# Varying a minibinder against an Actinoplanes I36 protein

The target was a protein of peptidase inhibitor family I36 from Actinoplanes, possibly a single domain of it, and the binder was a 69-residue miniprotein. Every structure and binding outcome described here was computed, and none was measured.

Target sequence: MRSKIRLRWLASPVVSLMCVAGIQAPAYAANDVVKCNLTPSGGPHCQTGTISPNSSGHWIRVYAVNVQYVAVRDSDTNVRVFYNAAGSVGPVAVYGLYGRYYASAARNGNSAGFVQICNYTDVHGEPCVVF

Starting design: ELEKLFGKKGELTAEEFKKLVEENPEFFKKYFKDDEDMKSNIEVIAQFMKMRKGGKLTKEEVLKALESA

Co-folded model of the target and the binder:
């Protein structure tokens, strides 16, 4: 029960307590990045955890490196919002996103690869590219 | 130990990273299951470095890439 709300203190930012008459402010998404790896010794597929989109721009940025294909899907509806089968792609942003999302990828032959999705840009204006 | 290999550099290019791996193979082997995984992942990390603006990763980013491989 207690572990259901890992970010209790985050759920009470001044913004959400002070916001609005008549409409509750949504909880804003924390900066987040998720990744999954493909290796020659591993399985043929990988799937990331889920993230919310950037709270201001409703986008998710995708990096995929040396994968057979990458897909990004809404975790509740399974609607595919991004697909690429050209091995590597990024940084590329997917816009118009209001759910929670995960990426999945297939290994390119017997080679390593990875996919990463994120919802923030670092302080230097670079995509969020920490593995 | 990794800090000694990187020296005073704050960032590495793909070429610098691959050279560091070639010069210190026993150190880098510990991050991977076997030599095939190592060889393949080093190329993926190098490819990712080239996709970045400026073609570099910081020391911290390289370390995270190795730890998550």
């Amino acid at each position: 029960m207690r572990s259901k709300i890992r970010l209790r203190w985050l759920a009470s930012p001044v913004v959400s307590l002070m916001c609005v008459a008549g409409i509750q402010a949504p909880a804003y998404a924390a900066n987040d990045v998720v990744k999954c790896n493909l290796t020659p010794s591993g399985g043929p597929h990988c799937q990331t955890g889920t993230i919310s989109p950037n709270s201001s721009g409703h986008w998710i940025r995708v990096y995929a490196v040396n994968v057979q294909y990458v897909a990004v899907r809404d975790s509740d509806t399974n609607v595919r919002v991004f697909y690429n089968a050209a091995g590597s792609v990024g940084p590329v942003a997917v816009y118009g996103l209001y759910g929670r999302y995960y990426a999945s990828a297939a290994r390119n032959g017997n080679s390593a690869g990875f996919v990463q999705i994120c919802n923030y840009t670092d302080v230097h204006g670079e995509p969020c590219v920490v593995f | 130990e990794l800090e000694k290999l990187f020296g005073k550099k704050g960032e590495l290019t793909a070429e610098e990273f691959k050279k560091l791996v070639e010069e210190n193979p026993e150190f880098f082997k510990k991050y991977f299951k076997d030599d095939e995984d190592m060889k393949s992942n080093i190329e993926v990390i190098a490819q990712f470095m080239k996709m970045r603006k400026g073609g570099k990763l910081t020391k911290e980013e390289v370390l995270k890439a190795l730890e998550s491989a």

The starting design lay against the target mainly through helix 4. At one end, binder E36, D37 and S40 hydrogen-bonded to the target loops carrying N110, S41 and A112. Further along, binder V44, F48 and M51 covered a largely nonpolar patch around target Y63, V65 and F114, and binder Q47 hydrogen-bonded to target S88. Helix 5 reached target V130 and F131, and its S68 bonded to target K35 and N37.

Each variant was made from the running best and compared with it. Replacement positions always refer to the binder.

## 1. Positions 40, 61 and 65

Replacing S with D at position 40, E with A at position 61 and A with T at position 65 was predicted to be strongly deleterious. The variant could not be placed reliably on the target, and the starting design was kept. Binder S40 had sat against target P40 and bonded to the backbone of target A112, a snug site that may not accommodate a charged carboxylate. Binder E61 and A65 had both been near target F131, and any of the three replacements could have contributed.

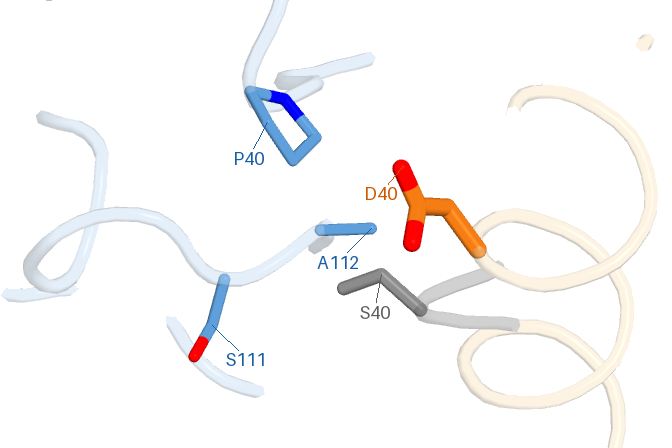
S to D at position 40, with the old side chain in gray, the new one in orange and target P40, S111 and A112 in blue. Dashes in these pictures mark polar contacts in a single prediction; only those that persist from model to model count as bonds in the text.

## 2. Positions 33 and 61

With K to F at position 33 and E to P at position 61, the variant was expected to be a much weaker binder. No dependable binding arrangement emerged, and the pair was dropped. Binder K33 had rested on target S41, a polar residue with little to offer an aromatic ring. Proline lacks a backbone NH and may have disturbed helix 5.

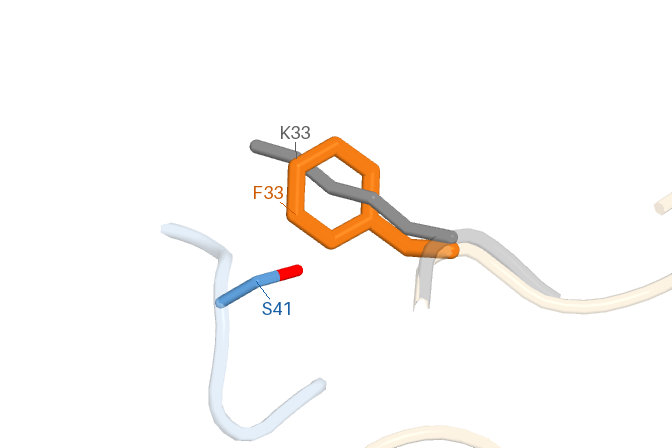
K to F at position 33 near target S41, with the variant laid onto the earlier design's pose.

## 3. Positions 41 and 44

The combination of N to Y at position 41 and V to A at position 44 was computed to be favorable, and it became the running best. Binder N41 had contacted only target A112. The tyrosine kept that contact, lay against target N37 and hydrogen-bonded to target K35 and N37. The alanine retained only target F114, giving up V65, A112 and G113.

Elsewhere, binder D37 settled against target S41 and binder K64 left target V130. The tyrosine's longer reach plausibly drove the gain, perhaps with the alanine making room, but the two were not separated.

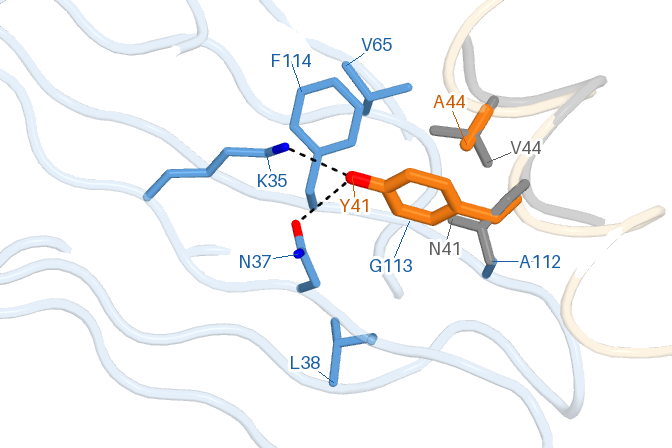
V to A at position 44 and N to Y at position 41, among target K35, N37, V65, A112 and F114.

## 4. Positions 34 and 61

Changing D to Q at position 34 and E to D at position 61 was predicted to be neutral, so the running best stood. Binder residue 34 only grazed target S41 in either form. The shorter acid at position 61 kept its contact with target F131 and was no longer close to the negative charge of target D122, though this brought no evident benefit.

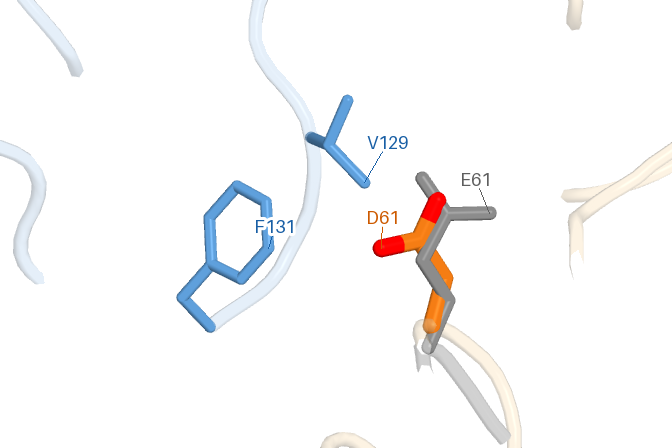
E to D at position 61, beside target V129 and F131.

## 5. Positions 37 and 44

A variant carrying D to F at position 37 and A to L at position 44 scored far below the running best and was set aside. Its position on the target was unresolved. Binder D37 had hydrogen-bonded to both the side chain and backbone of target S41, which a phenylalanine side chain cannot do. Leucine, larger than either the alanine or the earlier valine, may also have been crowded against target F114.

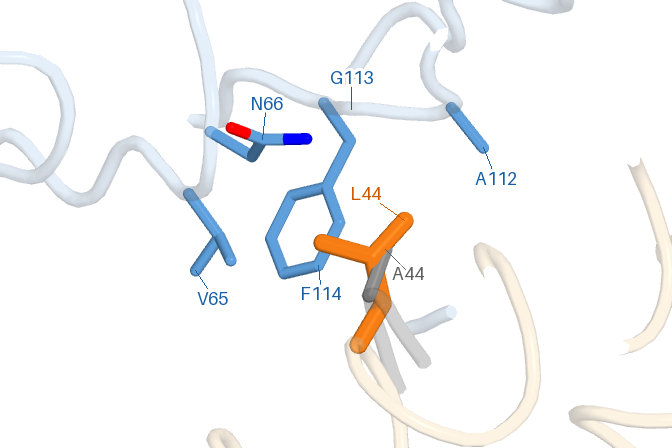
A to L at position 44, with target V65, A112, G113 and F114.

## 6. Positions 36 and 65

Together, E to A at position 36 and A to I at position 65 were expected to enhance affinity greatly, and both were carried forward. Binder A65 had only brushed target K35. The isoleucine lay against target V130, a good nonpolar match, and its backbone hydrogen-bonded to target K35.

The alanine at position 36 lost the bond to target N110 and most of the contact with target P40, while binder D37 gained contact with target T39. The N110 bond thus appeared dispensable, although neither replacement could be credited alone.

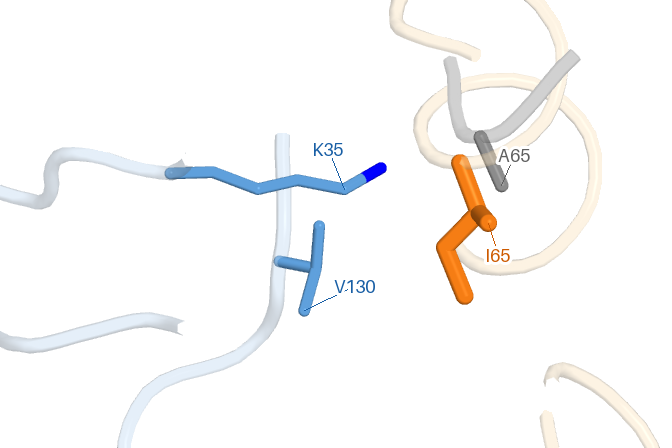
A to I at position 65, next to target K35 and V130.

## 7. Positions 62 and 64

For V to I at position 62 with K to R at position 64, predicted affinity was essentially unchanged, and neither was adopted. Binder residue 62 had no consistent partner on the target before or after. Binder K64 had leaned on target F131, whereas the arginine only skimmed target V130 and F131, suggesting that this contact mattered little.

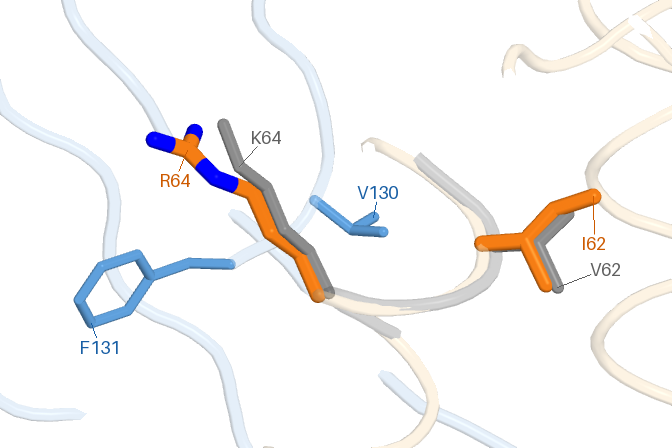
K to R at position 64 and V to I at position 62, with target V130 and F131.

## 8. Positions 47 and 65

Introducing Q to R at position 47 and I to S at position 65 was computed to be highly unfavorable, and the running best was retained. The arginine preserved the contact with target V65 and the hydrogen bond to target S88. The serine bonded to target K35 but no longer covered target V130.

Binder Y41 also lost target F114, and binder M51 lost target V65. A new salt bridge from binder R52 to target D122 apparently did not make up for the lost nonpolar contacts.

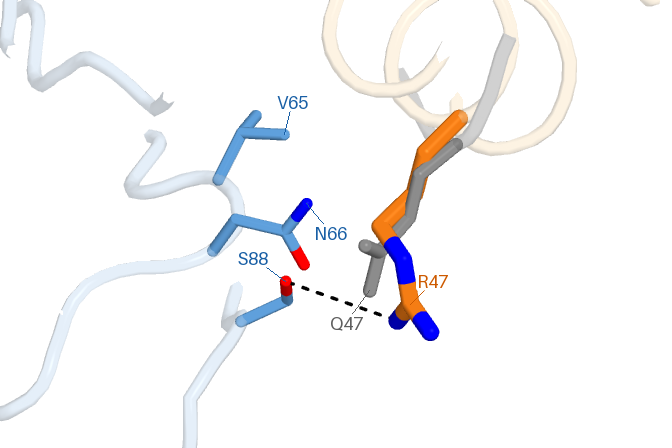
Q to R at position 47, near target V65, N66 and S88.

## 9. Positions 41 and 68

The replacements Y to V at position 41 and S to L at position 68 were expected to reduce affinity sharply and were discarded. The prediction gave no trustworthy complex. Binder Y41 and S68 had each hydrogen-bonded to target K35 and N37, with S68 using its backbone for N37. Removing both hydroxyl groups probably left this polar site poorly matched, and valine also lacked the ring that had reached target F114.

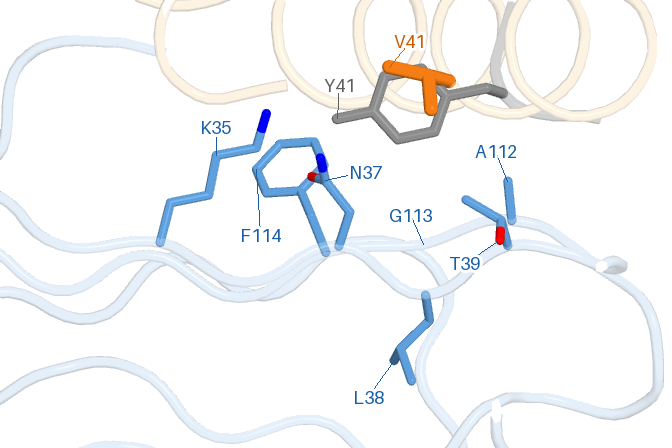
Y to V at position 41, with target K35, N37, A112 and F114.

## 10. Positions 52 and 69

With R to D at position 52 and A to E at position 69, the design was expected to be a far weaker binder, and it went no further. It found no well-defined seat on the target. The old contacts explained little: binder R52 had only glancing contact with target Y63 and P127 to V129, as did binder A69 with target N37. One possibility was repulsion between the new aspartate and the target's acidic D122 and E126.

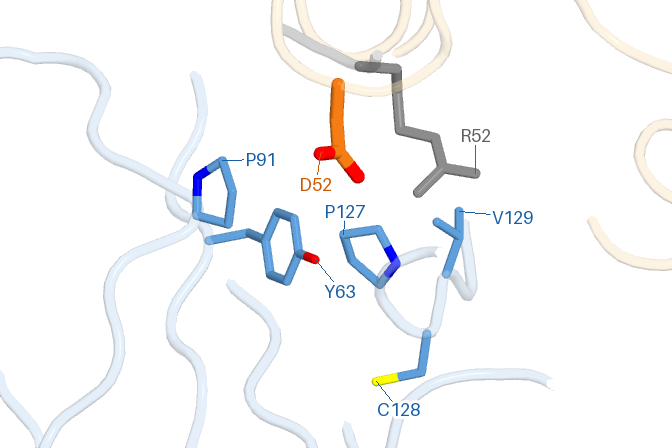
R to D at position 52, beside target Y63, P127, C128 and V129.

## 11. Positions 41 and 51

Pairing Y to F at position 41 with M to Q at position 51 was predicted to be severely deleterious. The docking was uncertain, and the running best remained. Phenylalanine kept the ring but lacked the hydroxyl for bonding to target K35 and N37. Binder M51 had nestled among target Y63, V65, S88, V89 and G90, a mostly nonpolar site where a glutamine amide would probably be costly to bury.

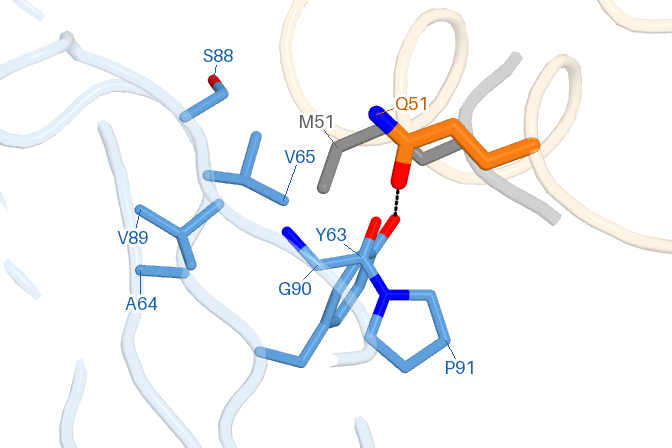
M to Q at position 51, among target Y63, V65, S88, V89 and G90.

## 12. Positions 40 and 65

The variant with S to M at position 40 and I to K at position 65 scored far below the running best and was not kept. The binder was modelled in another orientation. The methionine lay on target A112, G113 and F114, without the serine's backbone partner at target A112 or its contact with target P40. The lysine met target F131 in place of target K35 and V130. Extra bulk at position 40, or a positive charge near target K35, may have forced the shift.

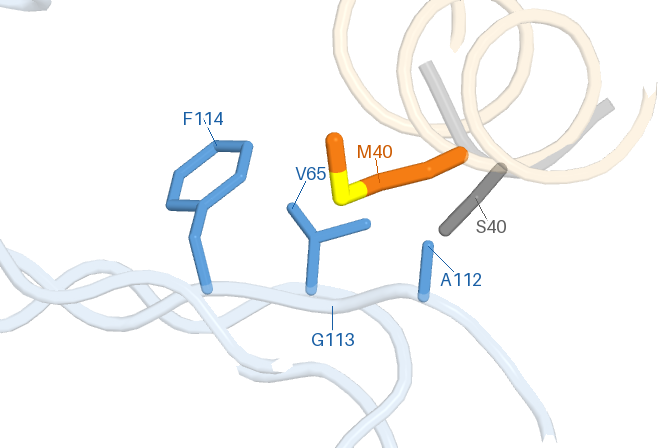
S to M at position 40, with target V65, A112, G113 and F114 and the old binder laid onto the new pose.

## 13. Positions 41 and 51

Combining Y to F at position 41 with M to A at position 51 was computed to be very unfavorable, and the running best held. No credible placement was found. Alanine would leave the methionine's site by target Y63 and V65 largely empty. Because variant 11 also carried the phenylalanine, the missing hydroxyl could explain both results, but so could the loss of methionine.

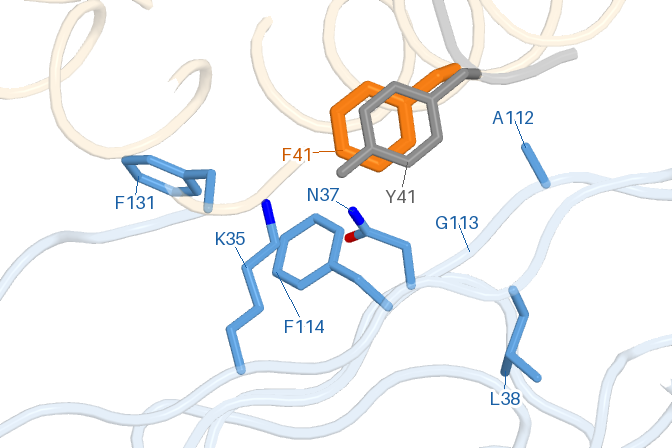
Y to F at position 41, with target K35, N37, A112 and F114.

## 14. Positions 6, 47 and 62

Three replacements, F to M at position 6, Q to E at position 47 and V to I at position 62, gave what was expected to be a stronger binder. It became the running best. Binder residues 6 and 62 stayed off the interface, and the glutamate met target V65 and hydrogen-bonded to target S88 just as the glutamine had.

These contacts did not explain the gain. A carboxylate may accept the serine's hydrogen bond more strongly, or the other replacements may have helped the binder's own fold.

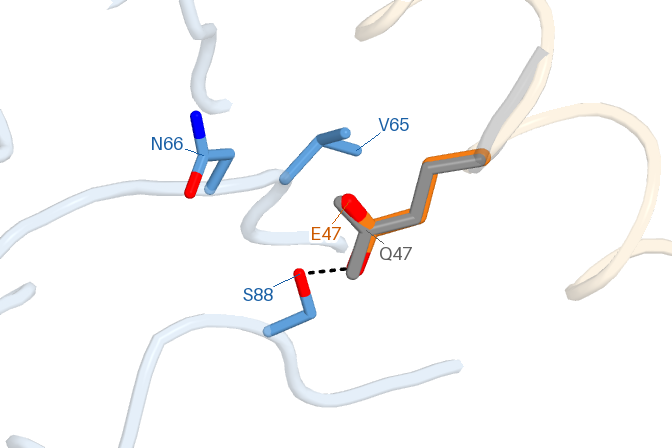
Q to E at position 47, near target V65, N66 and S88.

## 15. Positions 37 and 65

Changing D to A at position 37 and I to D at position 65 was expected to reduce affinity substantially, so neither was retained. The complex could not be modelled with confidence. Alanine could not reproduce binder D37's hydrogen bonds to target S41, and the new aspartate put a charge where isoleucine had covered target V130. Either loss could have been responsible.

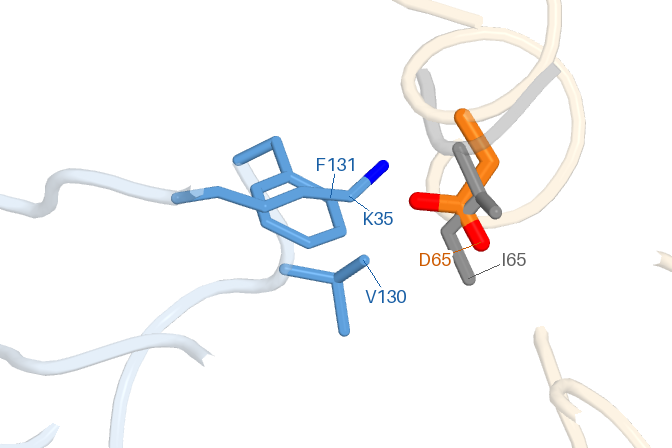
I to D at position 65 near target K35, V130 and F131, with the variant laid onto the earlier design's pose.

## 16. Positions 37, 41 and 47

The set of D to L at position 37, Y to G at position 41 and E to Q at position 47 scored far below the running best, which stayed in place. The binder moved to a new arrangement, with the leucine on target N108, the glycine faintly contacting target S88 and the glutamine on target G90. Glutamine had suited the original arrangement in earlier designs, so losing the bonds from binder D37 and Y41 was the likelier cause of the move.

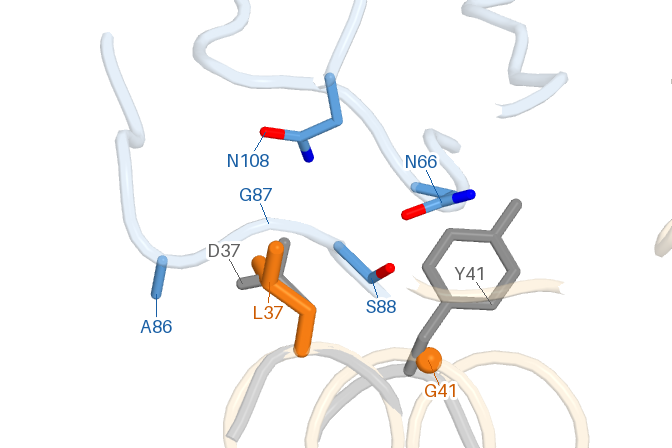
Y to G at position 41 and D to L at position 37, with target N66, G87, S88 and N108 and the old binder laid onto the new pose.

## What the predictions favored

Variant 14 was the best design overall, with a confidently modelled interface and a predicted affinity far above that of the starting design. It combined the replacements from variants 3, 6 and 14.

Final design: ELEKLMGKKGELTAEEFKKLVEENPEFFKKYFKDDADMKSYIEAIAEFMKMRKGGKLTKEEILKILESA

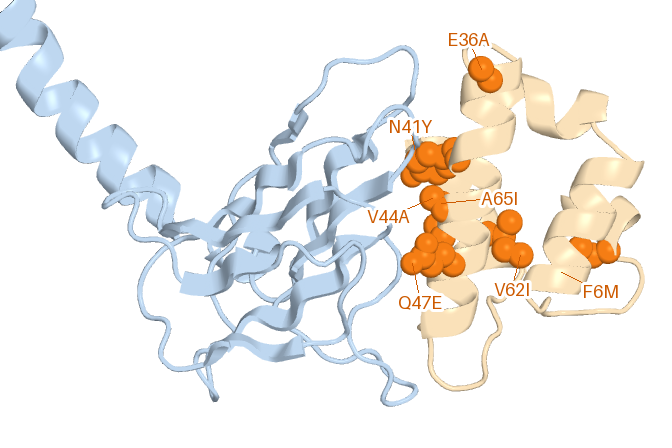
The whole final complex, with the target in pale blue, the binder in pale orange and side chains that differ from the start as orange spheres.

The predictions favored polar anchors beside a nonpolar center, though replacements were always tested in groups, leaving each position's role an inference. The anchors were binder D37 for target S41, a small S40 for the backbone of target A112, and Y41 and S68 for target K35 and N37. Binder position 47 bonded to target S88, with glutamate in the best design.

In the center, the favored side chains were a small A44 against target F114, F48 (never varied) across target Y63, V65 and F114, M51 between target Y63 and the S88 to G90 loop, and I65 on target V130. At the edge, binder R52 formed a salt bridge with target E126.

The changes to avoid, as predicted, were removing the hydrogen-bonding groups at binder positions 37, 41 and 68, adding bulk or charge at 40, placing leucine at 44, shrinking 51 or making it polar, making 65 polar or charged, and introducing an acid at 52.